Designing a minibinder against an ArsR family transcriptional regulator

The target is an ArsR family transcriptional regulator, or possibly one domain of it: MTQQASLFVTDPTAARALRQDHTLLGLFVSPQSPSDLAPRLGMAPSLVHHHARRLTDLGLLFEQRREGGRVYFQLAAREFRVPSNLLPPEDTQGNGTADLHELSKGFLRAYGRSWAQLHDSEEDVYGFGDAEHPAAPMTPPDAPSPEGHPTHLDRLTLHLTPARYQRLARALSALLDEASAEGHSEGGQPCTLAVLAYREVPGPALSLSRSINSFLGAQQ

The starting binder has 91 residues: SYIKLYLKDGKLFMNYDGKDYEAELLETFETDEEIVINAIVEVDGEEYFILAVIPKSDLSDSLHYQVTNEDNDLLAKGGEDASEVLEEYYS

This is the structural model for those sequences.
Amino acid sequence: MTQQASLFVTDPTAARALRQDHTLLGLFVSPQSPSDLAPRLGMAPSLVHHHARRLTDLGLLFEQRREGGRVYFQLAAREFRVPSNLLPPEDTQGNGTADLHELSKGFLRAYGRSWAQLHDSEEDVYGFGDAEHPAAPMTPPDAPSPEGHPTHLDRLTLHLTPARYQRLARALSALLDEASAEGHSEGGQPCTLAVLAYREVPGPALSLSRSINSFLGAQQ
Amino acid sequence: SYIKLYLKDGKLFMNYDGKDYEAELLETFETDEEIVINAIVEVDGEEYFILAVIPKSDLSDSLHYQVTNEDNDLLAKGGEDASEVLEEYYS
Repeated sequence: MTQQASLFVTDPTAARALRQDHTLLGLFVSPQSPSDLAPRLGMAPSLVHHHARRLTDLGLLFEQRREGGRVYFQLAAREFRVPSNLLPPEDTQGNGTADLHELSKGFLRAYGRSWAQLHDSEEDVYGFGDAEHPAAPMTPPDAPSPEGHPTHLDRLTLHLTPARYQRLARALSALLDEASAEGHSEGGQPCTLAVLAYREVPGPALSLSRSINSFLGAQQ
Repeated sequence: SYIKLYLKDGKLFMNYDGKDYEAELLETFETDEEIVINAIVEVDGEEYFILAVIPKSDLSDSLHYQVTNEDNDLLAKGGEDASEVLEEYYS
């Protein structure tokens, strides 16, 4: 059996695993043994093996080879395509939202680590507006301290047409595609960049809002 | 709960509260200094995860091991000194 370029997934259990175990699955792009992966995961090797067998039974991994008493698993495909309506949103509550929860935990850890390094001239900015009183434009901060701030949270709420929303979402994805294609920096630190975009439930929401958790003191 | 591991006739067993359960061996290999065994054991529908080593310098059934649950909590240890392999997973 060999790794495929793409697989179509219609089994709801496999689709849930793609959401819940995305990071683990990514470690198997090349063939890997549980014993070799376990130190990087902080998990017992047999627990890693247990997860790898479960993912194999779901068709997401396959046993690529056995060598020297080790078992090597590999990701079954480089991409998986899932019908968007296969899993309802409620089915992912508590069980399938682990990635969003882990992103928020990671952000808060990074923010907490940096907090003691903040200076009293560094500021978070919260702008408020509505349709008749737009929030003032915010200039993105330059790096105001030599150490820099390790977190960035930028939020914008606008009323957009579907076409304009789609263009913005595609442009944000294109920035991530560019970064992914450039790859890792030699000697770099682990960084996570995430983009969340969504249409809210329609209503009489008239606020325009922007918030940036960053420094404004260096602008002057 | 009482948990102790032992080898018998090339098989790995876990004594769990006075009853013996045979472990499924998943990977068994050698480093320069140790024989390494990764295994799973099921007790009444619950799974326990084993990393066990035998130092090549002391093959007289000196089993060093760690047992964890599905949440990766350490439930039991055997053997006194951490091996290089055991330290990789818990350091």

The site takes in the target's helical stretches around Ser35 and from Pro45 to Arg53, along with a loop and strand from Gly68 to Val71. The binder meets it mainly with strands 4 to 6. All structures and binding changes here are computational predictions, not observations. Each mutant is compared with the reference, the best design so far, which is initially the starting binder.

What does N38K do on binder strand 5? The modelled interaction gets much weaker. Asn38 hydrogen-bonds to target Ser35 and lies against Pro45 and Ser46, while the mutant has no reliable pose. A long, charged lysine may not fit this space.

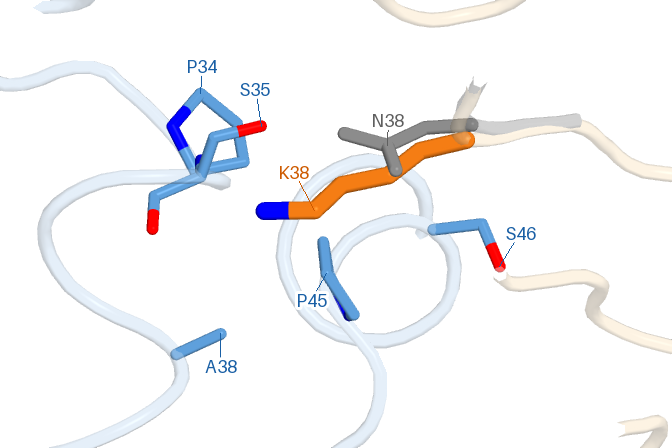
N38K laid onto the earlier pose near target Ser35, Pro45 and Ser46, with the old side chain gray, the new one orange and target residues blue. Throughout, dashed lines are the polar contacts of just the one model drawn; the text counts only contacts that most of the models share.

How does E27A fare on strand 4? It greatly weakens the modelled interaction. Binder Glu27 hydrogen-bonds to the side chain of target Ser35 and the backbones of Ser35 and Val71, and rests against Pro34 and Arg70. Alanine's methyl group cannot make such bonds, which may be why the binder finds no dependable placement.

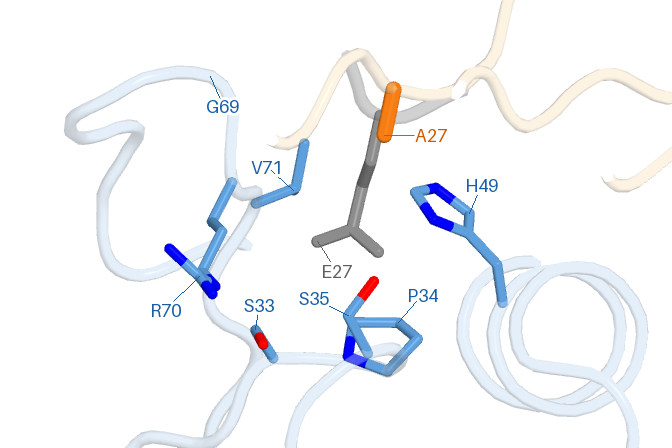
E27A laid onto the earlier pose, with target Pro34, Ser35, Arg70 and Val71.

What about F29T, further along that strand? The modelled interaction is far weaker. The ring of binder Phe29 covers target Ser35, Gly69 and Arg70. With threonine the pose is uncertain, plausibly because a small side chain cannot span that surface.

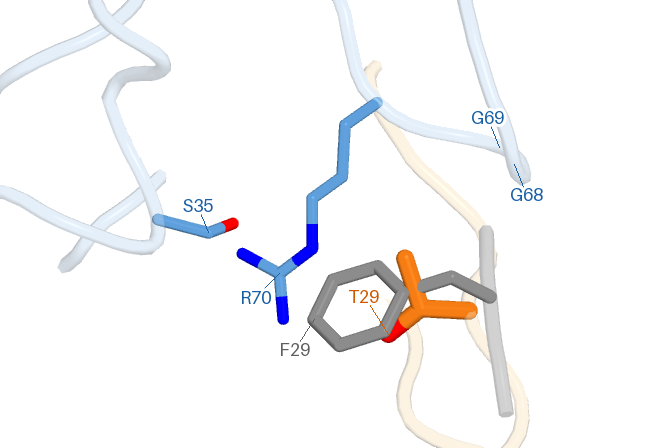
F29T beside target Ser35, Gly69 and Arg70.

What follows from L51D on strand 6? The modelled interaction gets stronger. Binder Leu51 only leans on target Pro45. Aspartate keeps that contact and adds Ser46, hydrogen-bonding to both its backbone and its side chain. Backbone NH groups near the start of a helix often welcome a carboxylate, a likely source of the gain.

Elsewhere, binder Glu27 gains a hydrogen bond to target Ser33. Binder Asn38 loses contact with Pro45, and hydrogen bonds from binder Ala39 to Ser46 and binder Glu47 to His50 disappear. The L51D mutant becomes the reference.

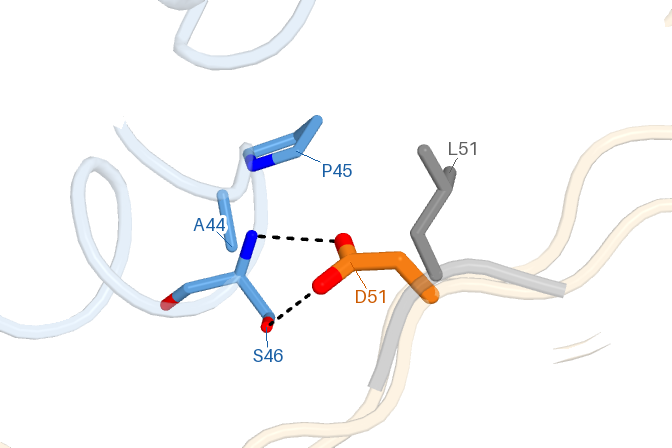
L51D with target Ala44, Pro45 and Ser46.

How does E27Y compare? The modelled interaction weakens sharply, and no trustworthy pose emerges. Binder Glu27 now bonds to target Ser33, Ser35 and Val71. Tyrosine has a hydroxyl, but on a bulky, rigid ring that probably cannot reproduce the carboxylate's arrangement of bonds.

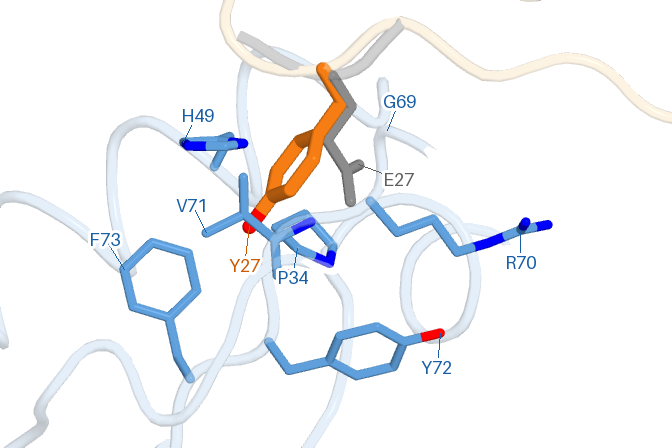
E27Y laid onto the earlier pose, with target Pro34, His49, Arg70 and Val71.

What happens with K77Q on strand 8? The modelled interaction is essentially unchanged. Neither the binder's lysine nor the glutamine keeps a lasting contact with the target, so the lost charge seems unimportant. The swap is not kept.

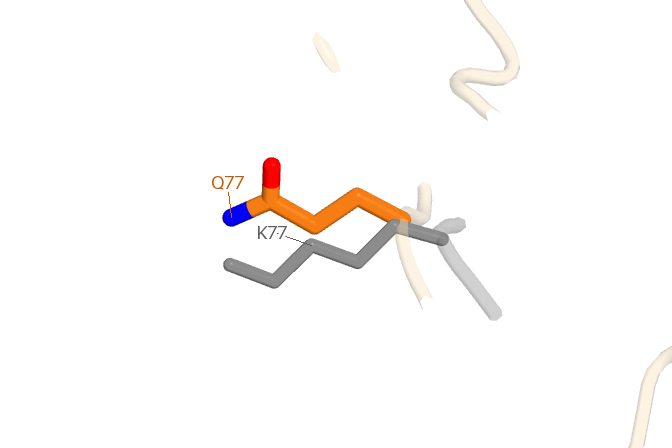
K77Q, with no target residue close enough to be drawn.

And E47K, on strand 6? The modelled interaction holds about level. Binder Glu47 only grazes target His50 in the reference, whereas lysine settles against it. This position appears to tolerate either charge, and the reference keeps glutamate.

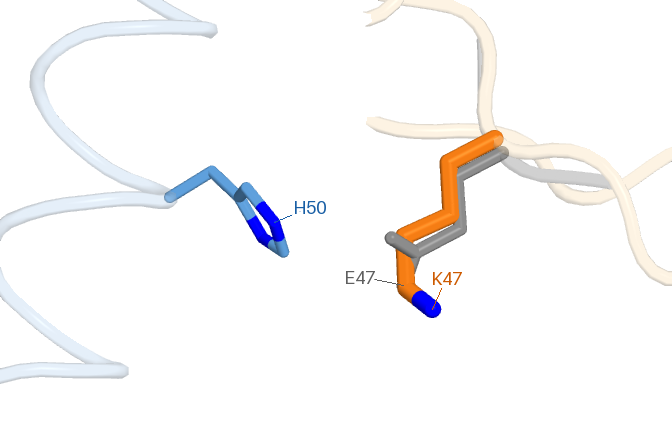
E47K next to target His50.

Where does E27L leave the binder? Its modelled interaction is much weaker, with no reliable pose. Leucine is close to glutamate in size but cannot hydrogen-bond through its side chain to target Ser33, Ser35 or Val71. Taken with alanine and tyrosine, this suggests that binder position 27 depends on the carboxylate more than on bulk.

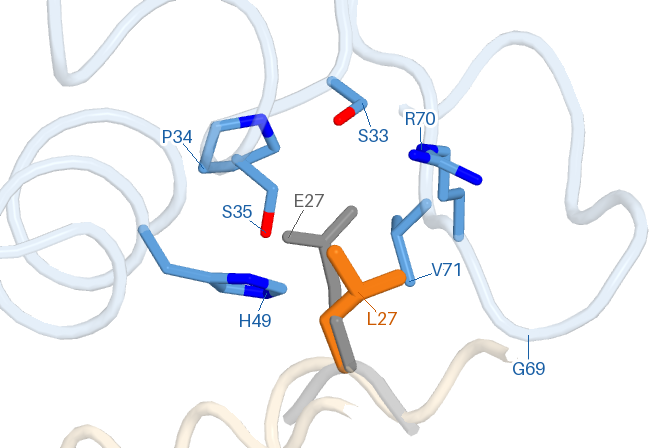
E27L laid onto the earlier pose, with target Ser33, Ser35, Arg70 and Val71.

What is the effect of F49S on strand 6? The modelled interaction becomes far weaker. Binder Phe49 lies across target Ser46, Leu47 and His50. Serine touches Ser46 and hydrogen-bonds to it and to the Leu47 backbone, but no longer packs against Leu47 or His50. Binder Glu47 picks up a hydrogen bond and packing with His50, while binder Asp51 loses its packing against Ser46. The new polar bonds apparently cannot replace the ring's broad cover.

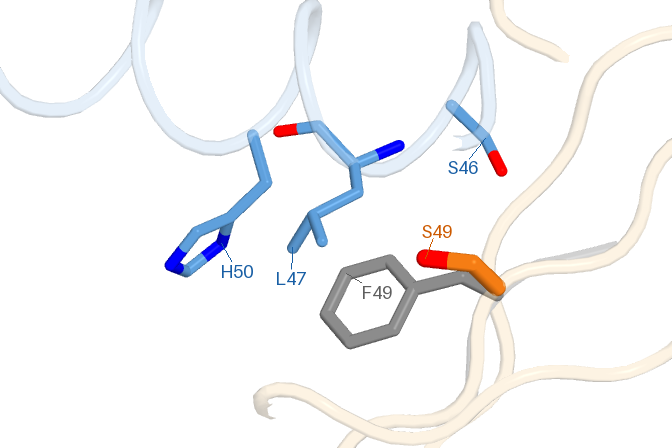
F49S with target Ser46, Leu47 and His50.

How does strand 4 take L26D? The swap weakens the modelled interaction. Binder Leu26 touches target Ser46, His49 and Arg53; aspartate retains only His49 and forms no salt bridge with the arginine. Binder Asn38 regains Pro45, but binder Glu27 loses its bond to Ser33. Nonpolar packing seems to suit this face of the helix better than a short acid does.

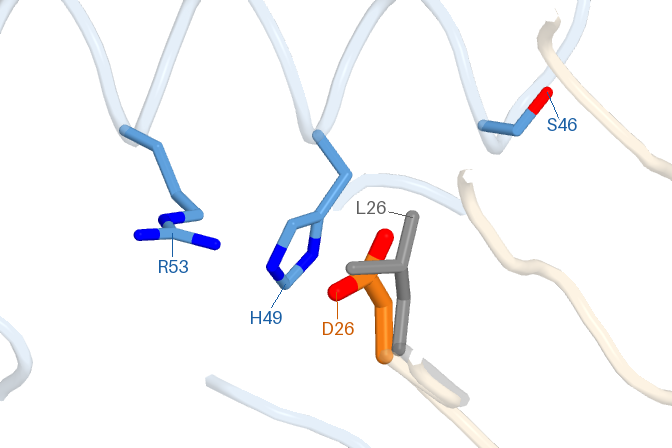
L26D with target Ser46, His49 and Arg53.

What does D51E bring? There is no appreciable change in the modelled interaction. Like binder Asp51, glutamate hydrogen-bonds to the backbone and side chain of target Ser46, though its packing shifts from Pro45 and Ser46 to Ala44 and Pro45. Here too, binder Asn38 regains Pro45 and binder Glu27 loses its Ser33 bond. Either acid seems to serve, and aspartate stays.

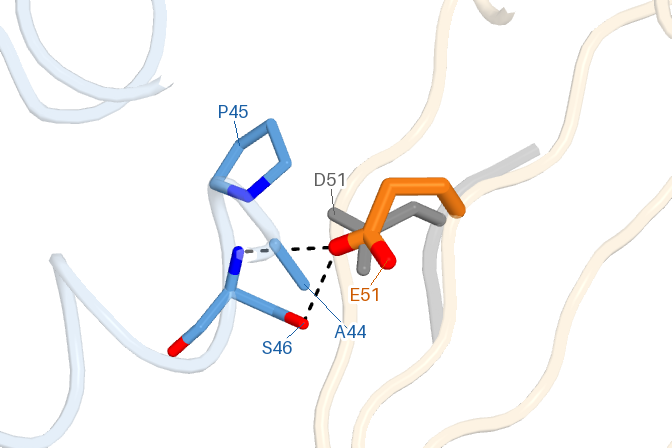
D51E with target Ala44, Pro45 and Ser46.

How does E24W turn out on strand 4? The modelled interaction gets weaker. Binder Glu24 forms a salt bridge with target Arg53. Tryptophan can in principle stack against an arginine, but here it makes no persistent target contact, so nothing appears to compensate for the lost bridge.

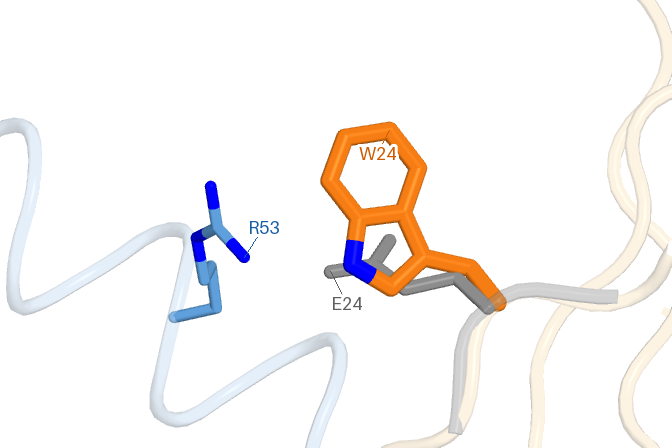
E24W near target Arg53.

What about E24Q at the same position? It also gives a weaker modelled interaction. Glutamine has nearly the shape of binder Glu24 without its charge, and it holds no stable contact with target Arg53. The two swaps together point to the negative charge as what counts.

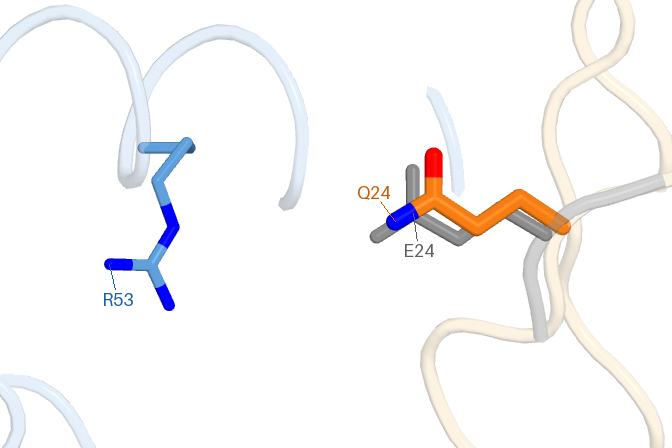
E24Q near target Arg53.

What comes of F29E? The modelled interaction is greatly weakened. The new glutamate lies against target Arg70 and forms a salt bridge with it, but gives up the contacts binder Phe29 makes with Ser35 and Gly69. Binder Glu27 also loses Pro34 and its bonds to Ser33 and the Ser35 backbone. As with threonine, the missing ring is the likely cause, and it may help hold Glu27 in place.

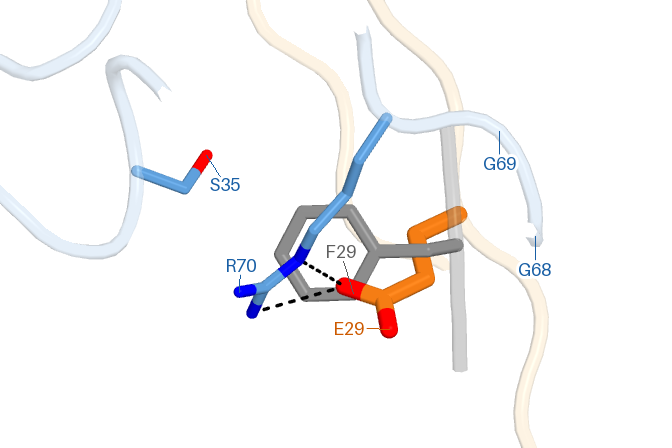
F29E with target Ser35, Gly69 and Arg70.

How does T68M do on strand 7? The modelled interaction stays about the same. Binder Thr68 just brushes target Ala44. The longer methionine sits against it, while binder Asp51 loses its packing against Ser46. These changes may offset each other, and threonine remains.

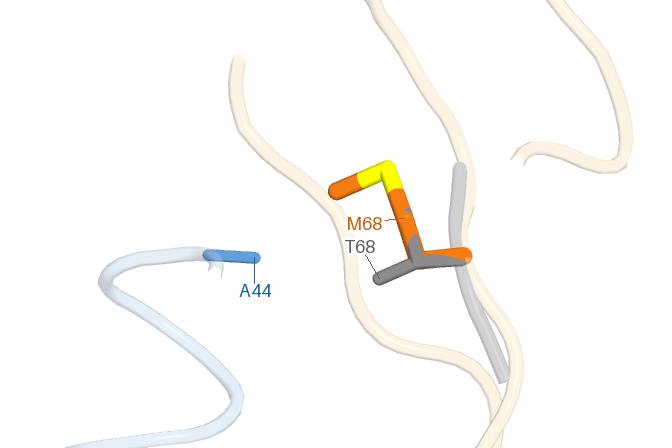
T68M beside target Ala44.

What does N38S do on strand 5? It makes the modelled interaction stronger. Serine keeps the contact binder Asn38 has with target Ser46 but drops the hydrogen bond to Ser35, and elsewhere binder Tyr90 comes to rest on target Met43. The contacts alone do not clearly explain the gain. Given the lysine result, a smaller residue may let the surfaces settle together. This mutant becomes the reference.

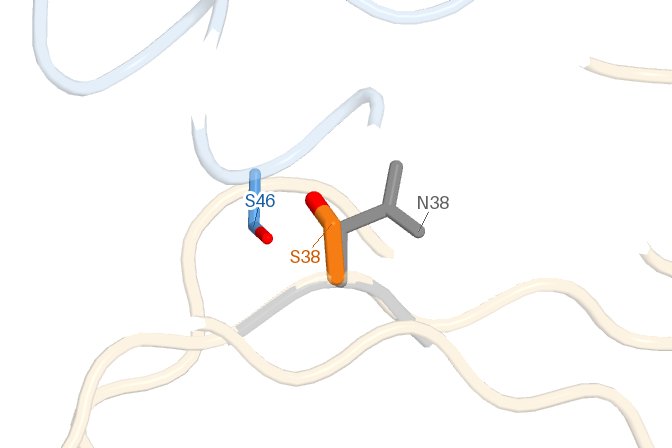
N38S at target Ser46, with the old binder laid onto the new pose.

The best design carries L51D and N38S. Its modelled interaction is far stronger than the starting binder's, and its interface is predicted with confidence: SYIKLYLKDGKLFMNYDGKDYEAELLETFETDEEIVISAIVEVDGEEYFIDAVIPKSDLSDSLHYQVTNEDNDLLAKGGEDASEVLEEYYS

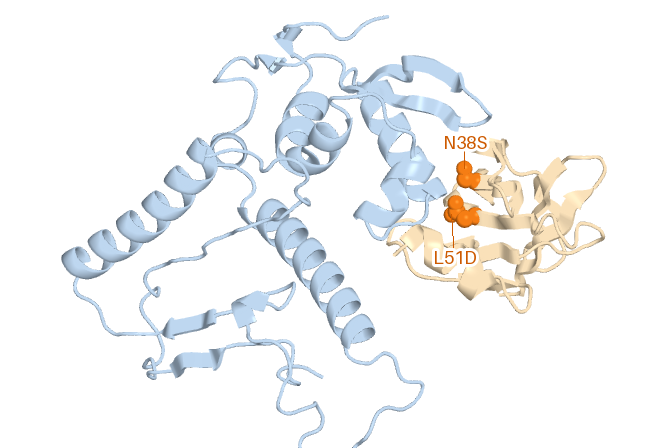
The whole final complex, with the target pale blue, the binder pale orange and the side chains that differ from the start as orange spheres.

For this target, the predictions favor well-placed acids on the binder: Glu27 bonding to target Ser33, Ser35 and Val71, Glu24 pairing with Arg53, and aspartate or glutamate at position 51 bonding to Ser46. They also favor nonpolar cover, with binder Phe29 over target Ser35, Gly69 and Arg70, Phe49 over Ser46, Leu47 and His50, and Leu26 along Ser46, His49 and Arg53. A small serine suits binder position 38, while positions 47, 68 and 77 tolerate the swaps tried. The predictions argue against lysine at 38, removing the acid at 24 or 27, and trading Leu26 or either phenylalanine for a smaller or charged polar residue, even when that buys a hydrogen bond or salt bridge.